# Reading a minibinder interface, edit by edit

A lone tyrosine sits among the leucines, alanines and charged side chains of a mostly helical site on the target, an antitoxin Xre/MbcA/ParS-like toxin-binding domain-containing protein from Rhodanobacter.

Target sequence: MRSSVMKFDNVASELARLAAQREALVSSAFEALEARHPVLAGEVREYIGSRQRAAHWMCAPQRLTGGKIPYDLLAEGDEDGLWDLLEGVT

Starting 68-residue minibinder: SEMIEKLASLIRTPLSVAKRLNPEAAKPVEREFEEAEEDPGITDDDLYFKLVSIQNKTYDLVMELAAS

Computed backbone of the complex, before any changes:
Amino acid sequence: MRSSVMKFDNVASELARLAAQREALVSSAFEALEARHPVLAGEVREYIGSRQRAAHWMCAPQRLTGGKIPYDLLAEGDEDGLWDLLEGVT
Amino acid sequence: SEMIEKLASLIRTPLSVAKRLNPEAAKPVEREFEEAEEDPGITDDDLYFKLVSIQNKTYDLVMELAAS
């Protein structure tokens, strides 16, 4: 009883904590993008429509990349691919 | 490297959850994380964005497993 109940409650509590951590990461990663790639970050904000949406877009799987997130392109050193992806949004 | 350590912590937490839900499903992401941390030639900038990607994959895995 105790083990099963604690496992169920523990998972729900951990998922809520992970969601909060994910939101903090989305924001922190975009701050890092603004610091390291200020022109690119500015264009993402402009094309996507807001800083908050831009921050989430950078973490969202993209159809044109076969499911990679925009940060995957940066990690691969493919900044040109990221610029191409951004142009495809508009 | 304070940002790198903070981000690595943000991976370890959901990775721990994924391993408890389905240890076999968590192995590929765990391996990717270990390889990134062990890469001697990677710059801090490249490592940072690689770890962002790994965190996203780990979080998505946890949500997928929890929904099953």

Every structure and outcome here is computed, with nothing measured in a laboratory. Each variant is compared with its parent, the best design so far. Edits are always to the binder, which meets the target through helices 1 and 3.

## Variant 1

Q: What does histidine in place of Phe49, on helix 3, do?

A: It makes a far poorer predicted binder. Phe49 rests against the target's Ala32, Leu33 and Tyr71, and with histidine no reliable complex emerges. A smaller, polar ring probably suits this hydrophobic patch badly.

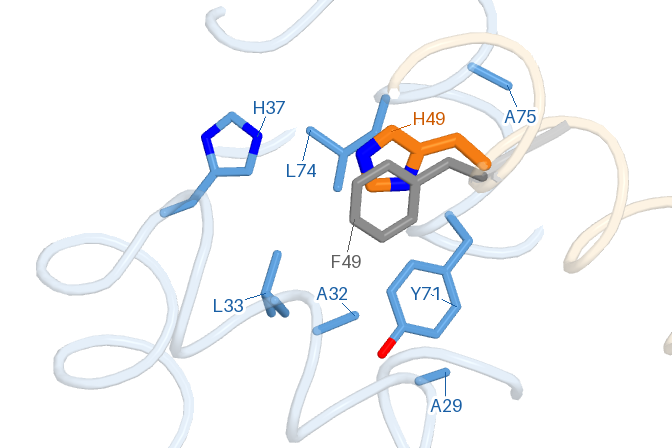
Histidine (orange) in place of Phe49 (gray), overlaid on the parent's pose, with target residues including Leu33 and Tyr71 in blue. Throughout, dashed lines are the polar contacts of just the one model drawn; the description keeps to bonds found in a majority of the models.

## Variant 2

Q: How does arginine in place of Asn56, on helix 3, fare?

A: The variant is a much poorer predicted binder, with no dependable placement. Asn56 hydrogen-bonds to the target's Arg22 and touches Ile69, so arginine probably brings too much bulk and a repelling charge.

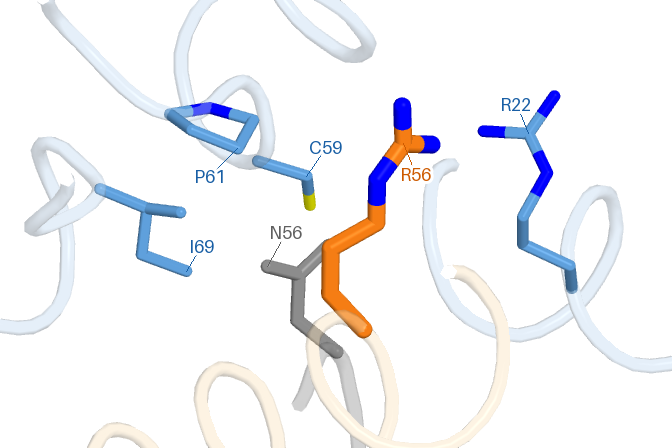
Arginine in place of Asn56, with target Arg22, Cys59 and Ile69.

## Variant 3

Q: What follows from asparagine in place of Val17, on helix 1?

A: A far poorer predicted binder results. Valine lies against the target's Leu18, a nonpolar contact that an amide presumably replaces badly, though the new complex is too uncertain to show this.

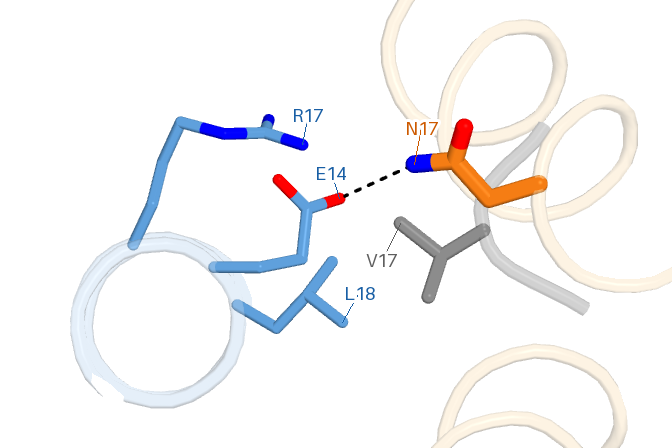
Asparagine in place of Val17, with target Glu14, Arg17 and Leu18.

## Variant 4

Q: What about glutamine in place of Tyr48, on helix 3?

A: This is a poorer predicted binder. Tyrosine covers the target's Ala29 and Ala32, whereas glutamine only grazes Ala32, suggesting that these small residues need a broad partner. Farther away, binder Arg20 loses its salt bridge to target Glu14, and binder Ala66 leaves target Leu15.

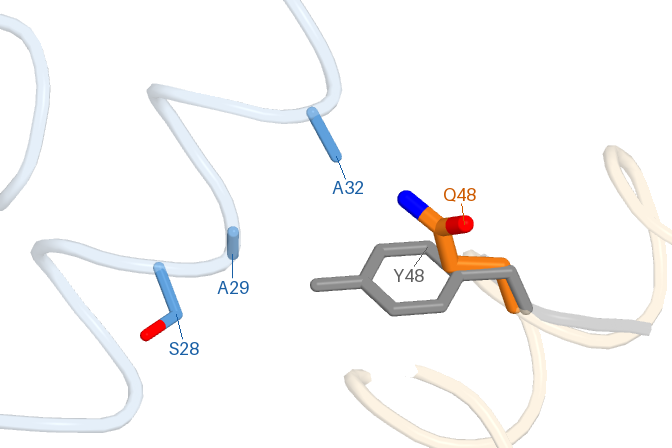
Glutamine in place of Tyr48, with target Ser28, Ala29 and Ala32.

## Variant 5

Q: How does histidine in place of Val17 compare with the parent?

A: It gives a poorer predicted binder. Histidine trades valine's contact with target Leu18 for a hydrogen bond to Glu14. The binder's Thr13, Arg20 and Ala66 also let go of target Leu18, Glu14 and Leu15 respectively, losses that seem to outweigh the new bond.

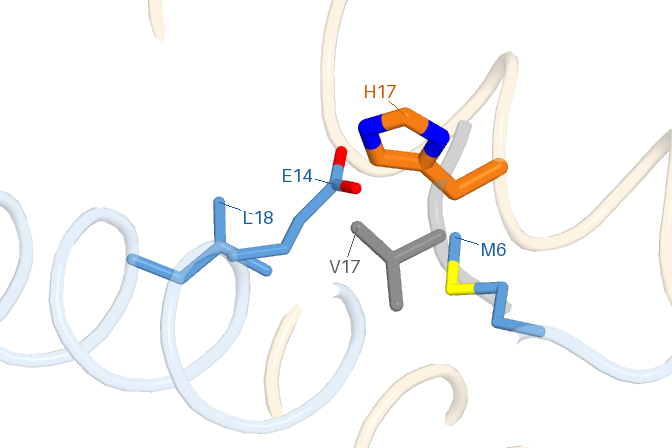
Histidine in place of Val17, with target Met6, Glu14 and Leu18.

## Variant 6

Q: What happens with glutamine in place of Tyr59, on helix 3?

A: The design becomes a much poorer predicted binder and cannot be placed with confidence. Tyrosine spans the target's Leu18, Ala19 and Arg22, a surface that a narrow, flexible amide probably cannot cover.

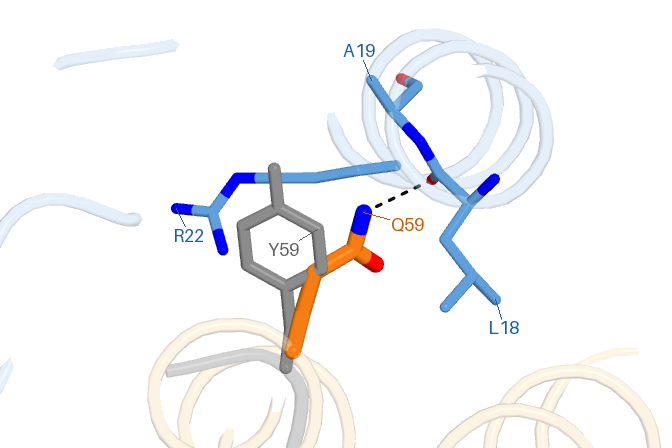
Glutamine in place of Tyr59, with target Leu18, Ala19 and Arg22.

## Variant 7

Q: What is the effect of arginine in place of Ser53, on helix 3?

A: The variant is a far poorer predicted binder. Serine hydrogen-bonds to the target's Asp72. Arginine could in principle pair with that acid, but no convincing complex forms, perhaps for lack of room.

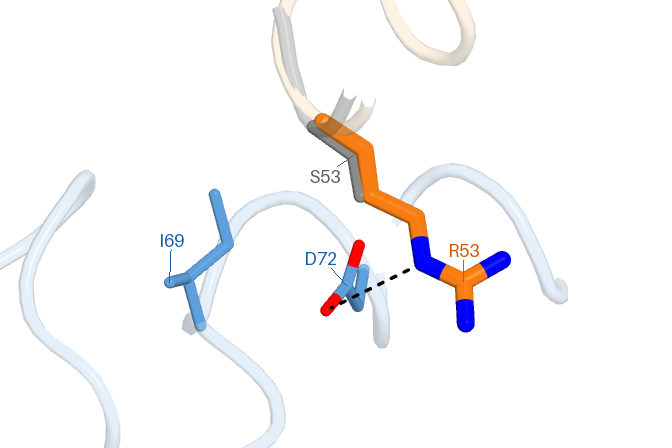
Arginine in place of Ser53, with target Ile69 and Asp72.

## Variant 8

Q: What does serine in place of Asp46, early in helix 3, do?

A: It makes a far better predicted binder, which becomes the parent. Aspartate has no steady contact, and serine only brushes the target's Leu74 and Ala75. Nearby, binder Asp44 gains a salt bridge to target Arg36, and binder Asp45 trades packing against Arg36 for a hydrogen bond to target His37. Binder Tyr48 shifts from target Ala29 to Arg36. Removing an unpaired charge beside a nonpolar surface may let this end of the helix settle.

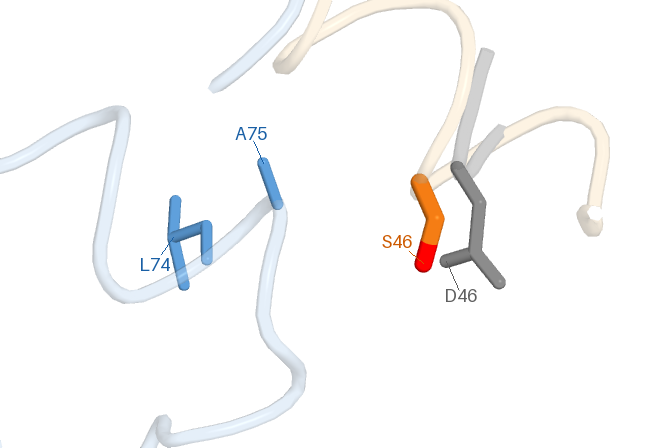
Serine in place of Asp46, with target Leu74 and Ala75.

## Variant 9

Q: How does lysine in place of Ser53 fare?

A: A much poorer predicted binder results, with no trustworthy pose. Like arginine, lysine fails to replace serine's hydrogen bond to target Asp72, suggesting that size matters more here than opposite charge.

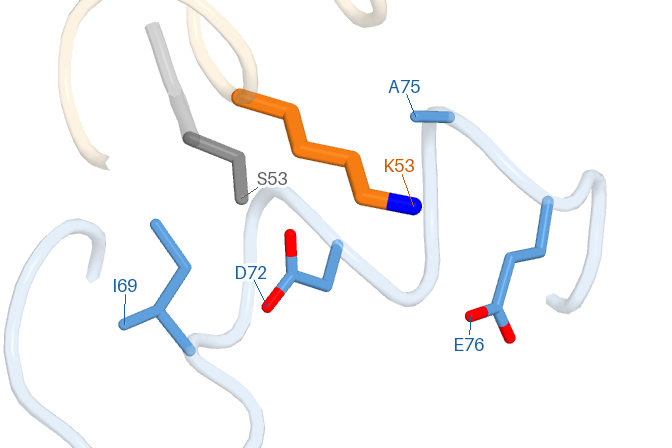
Lysine in place of Ser53, with target Ile69, Asp72 and Glu76.

## Variant 10

Q: What follows from glutamate in place of Lys50, on helix 3?

A: This is a far poorer predicted binder. Lysine leans on the target's Ala75, which glutamate hardly reaches. Repulsion from nearby target Asp72 is a plausible cause, and a new salt bridge between binder Asp60 and target Arg22 does not compensate.

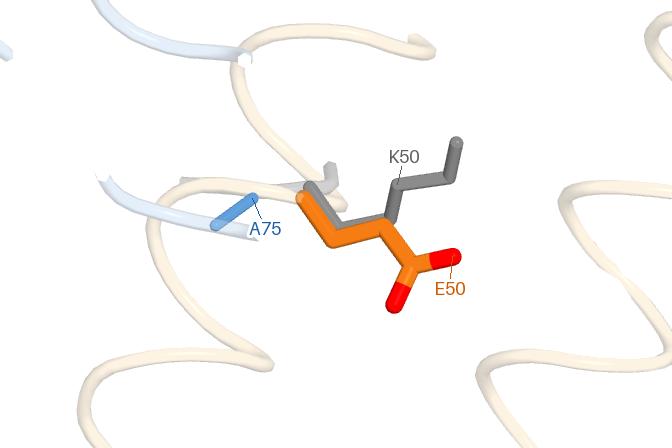
Glutamate in place of Lys50, with target Ala75.

## Variant 11

Q: What about leucine in place of Phe49?

A: It yields a far poorer predicted binder, whose position on the target is unresolved. In this parent the ring nestles among target Leu33, Arg36, His37, Tyr71, Leu74 and Ala75. Leucine is also hydrophobic, so the pocket seems to need phenylalanine's size and flat shape too.

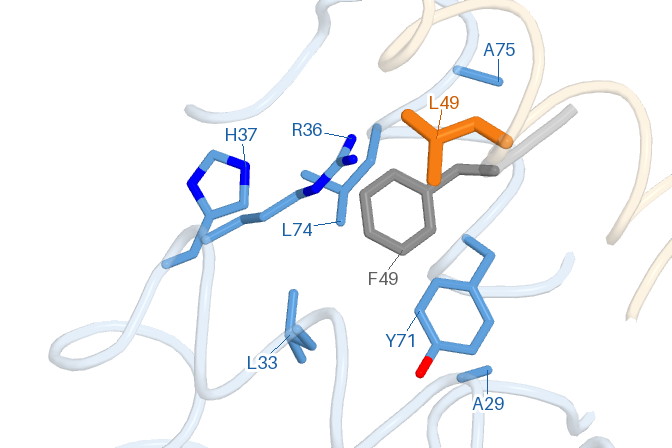
Leucine in place of Phe49, with target Leu33, His37, Tyr71 and Leu74.

## Variant 12

Q: What happens with phenylalanine in place of Tyr48?

A: The variant is a much poorer predicted binder. The ring keeps target Ala32 and Arg36 and adds Ala29, while binder Met3 reaches target Ser28. However, the binder's Phe49 and Lys50 lose target Arg36 and Ala75 respectively, and its Asn56 loses a hydrogen bond to the backbone of target Cys59. The ring's own contacts do not explain why the hydroxyl matters so much.

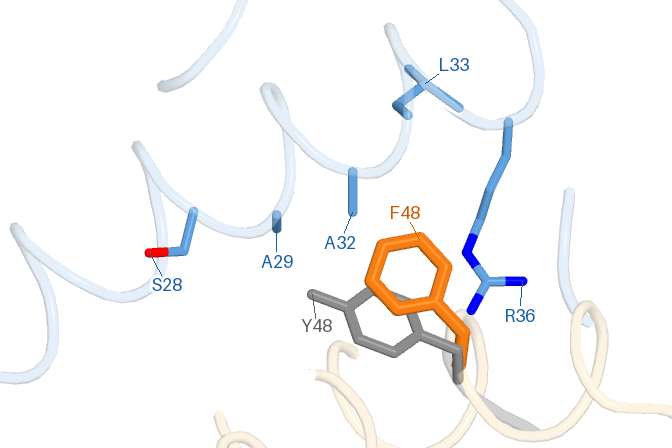
Phenylalanine in place of Tyr48, with target Ala29, Ala32 and Arg36.

## Variant 13

Q: What do serine in place of Leu10, glutamine in place of Val17 and valine in place of Phe49 do together?

A: They make a far poorer predicted binder with no reliable pose. In the parent, Leu10 and Val17 on helix 1 meet target Gln21 and Leu18 respectively, and Phe49 fills the pocket beside target Tyr71. Every edit removes nonpolar surface, but their effects cannot be separated.

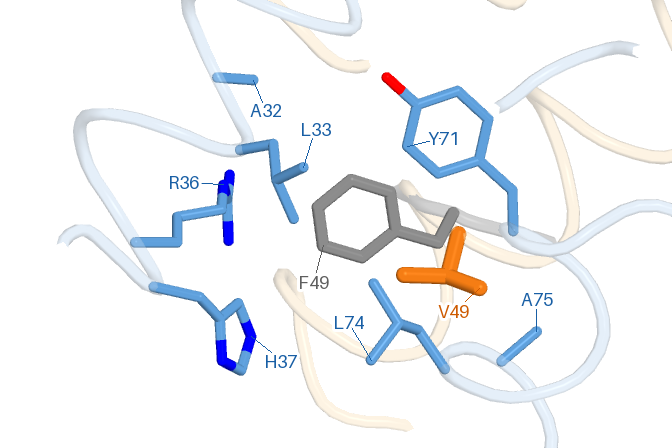
Valine in place of Phe49, overlaid on the parent's pose, with target Leu33, Tyr71 and Leu74.

## Variant 14

Q: How does glutamate in place of Asp45, on helix 3, fare?

A: The result is a better predicted binder, and the edit is carried forward. Glutamate keeps the salt bridge to target Arg36 and the hydrogen bond to His37, and now also lies against that histidine. Its extra reach may account for the gain. Binder Tyr48 regains target Ala29, while the binder's Asp44, Tyr48 and Phe49 all release Arg36.

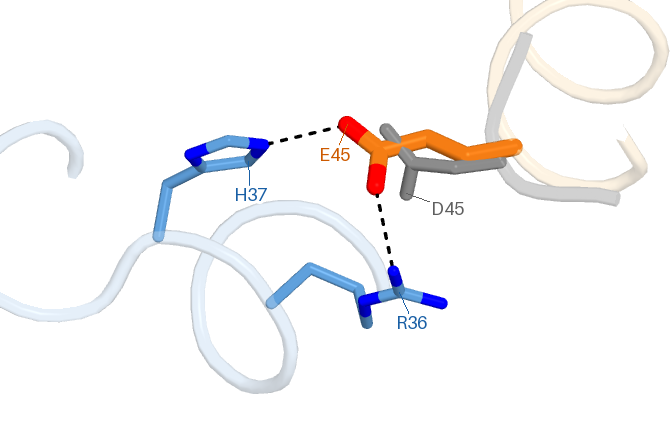
Glutamate in place of Asp45, with target Arg36 and His37.

## Variant 15

Q: What comes of combining valine in place of Leu7, methionine in place of Asn56 and phenylalanine in place of Tyr59?

A: This variant is a better predicted binder and becomes the parent. Val7, on helix 1, still touches target Leu25, and Phe59 keeps tyrosine's partners. Met56 exchanges hydrogen bonds to target Arg22 and the Cys59 backbone for packing against Arg22, Leu25, Val26 and Cys59. Binder Val52 also gains Leu25, while the binder's Phe49 and Ala66 lose target Ala75 and Leu15 respectively. Methionine's flexible, nonpolar chain plausibly suits this patch, but no edit can be credited alone.

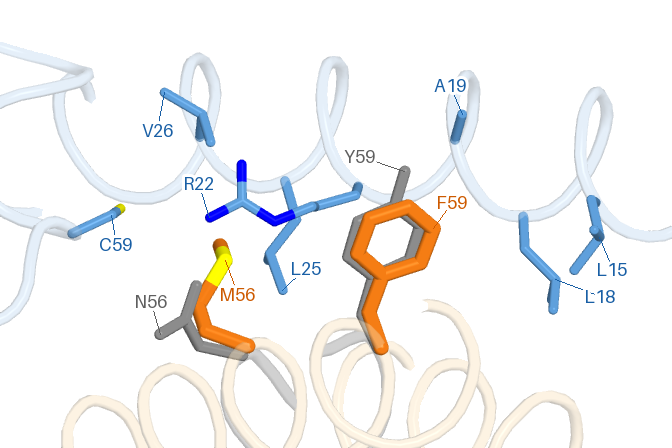
Methionine in place of Asn56 and phenylalanine in place of Tyr59, with target Leu18, Arg22, Leu25 and Val26.

## Variant 16

Q: What does tyrosine in place of Phe59 do?

A: Predicted binding is essentially unchanged, and the parent stays. Either ring covers target Leu18, Ala19 and Arg22, so the hydroxyl appears dispensable here. The previous gain therefore probably comes from position 7, position 56 or both.

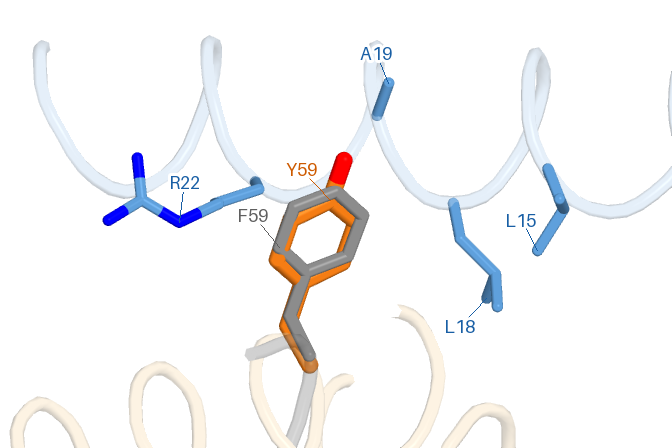
Tyrosine in place of Phe59, with target Leu18, Ala19 and Arg22.

## Variant 17

Q: What about glutamate in place of Met3 and of Thr13, both on helix 1, plus tyrosine in place of Phe59?

A: The variant is a comparable predicted binder, and the parent is kept. Glu3 gives up methionine's faint contact with target Ala32. Glu13 keeps target Leu18 and adds a salt bridge to Arg17 and a hydrogen bond to Gln21, but sits near the like charge of target Glu14. Tyr59 keeps the ring's contacts, and binder Phe49 regains target Ala75. Gains and costs may cancel.

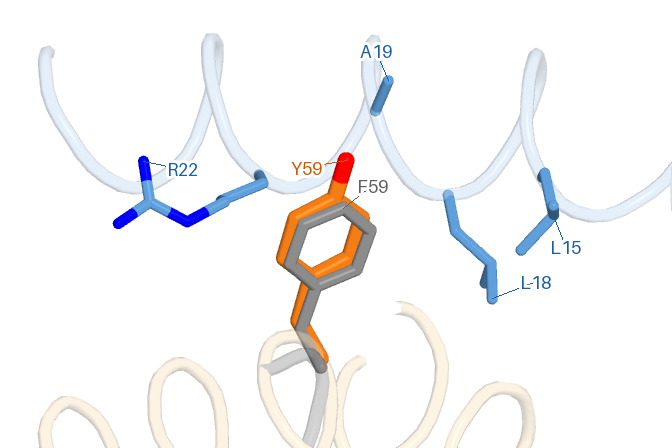
Tyrosine in place of Phe59, with target Leu15, Leu18, Ala19 and Arg22.

## What the target wants

The best design overall is variant 15: SEMIEKVASLIRTPLSVAKRLNPEAAKPVEREFEEAEEDPGITDESLYFKLVSIQMKTFDLVMELAAS

It is a far better predicted binder than the start, has a confidently modelled interface, and carries Val7, Glu45, Ser46, Met56 and Phe59 as its edits.

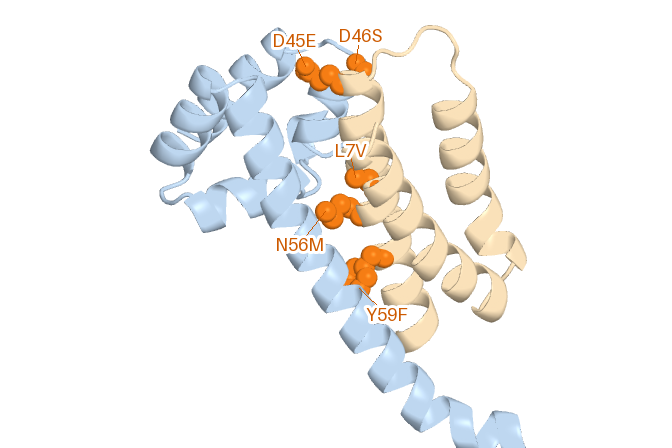
The final complex, with the target pale blue, the binder pale orange and side chains that differ from the start as orange spheres.

The predictions favor an interface carried by binder helix 3 and its aromatic rings: phenylalanine at 49 between target Leu33 and Tyr71, tyrosine at 48 over target Ala29 and Ala32, and either ring at 59. They also favor methionine at 56 together with valine at 7, both against target Leu25. On helix 1, Leu10, Thr13 and Pro14 extend the packing, and valine is preferred to the polar residues tried at 17, although it makes no steady contact in the final model.

Around that core, the predictions favor glutamate at 45 facing target Arg36 and His37, and serine at 46, which in the final model hydrogen-bonds to the backbone of target Ala75. Lysine at 50 and serine at 53 both pair with target Asp72. The choices they disfavor are acids at 46 or 50, long positive side chains at 53, arginine at 56, removal of the hydroxyl at 48, and smaller replacements for the rings at 48, 49 and 59.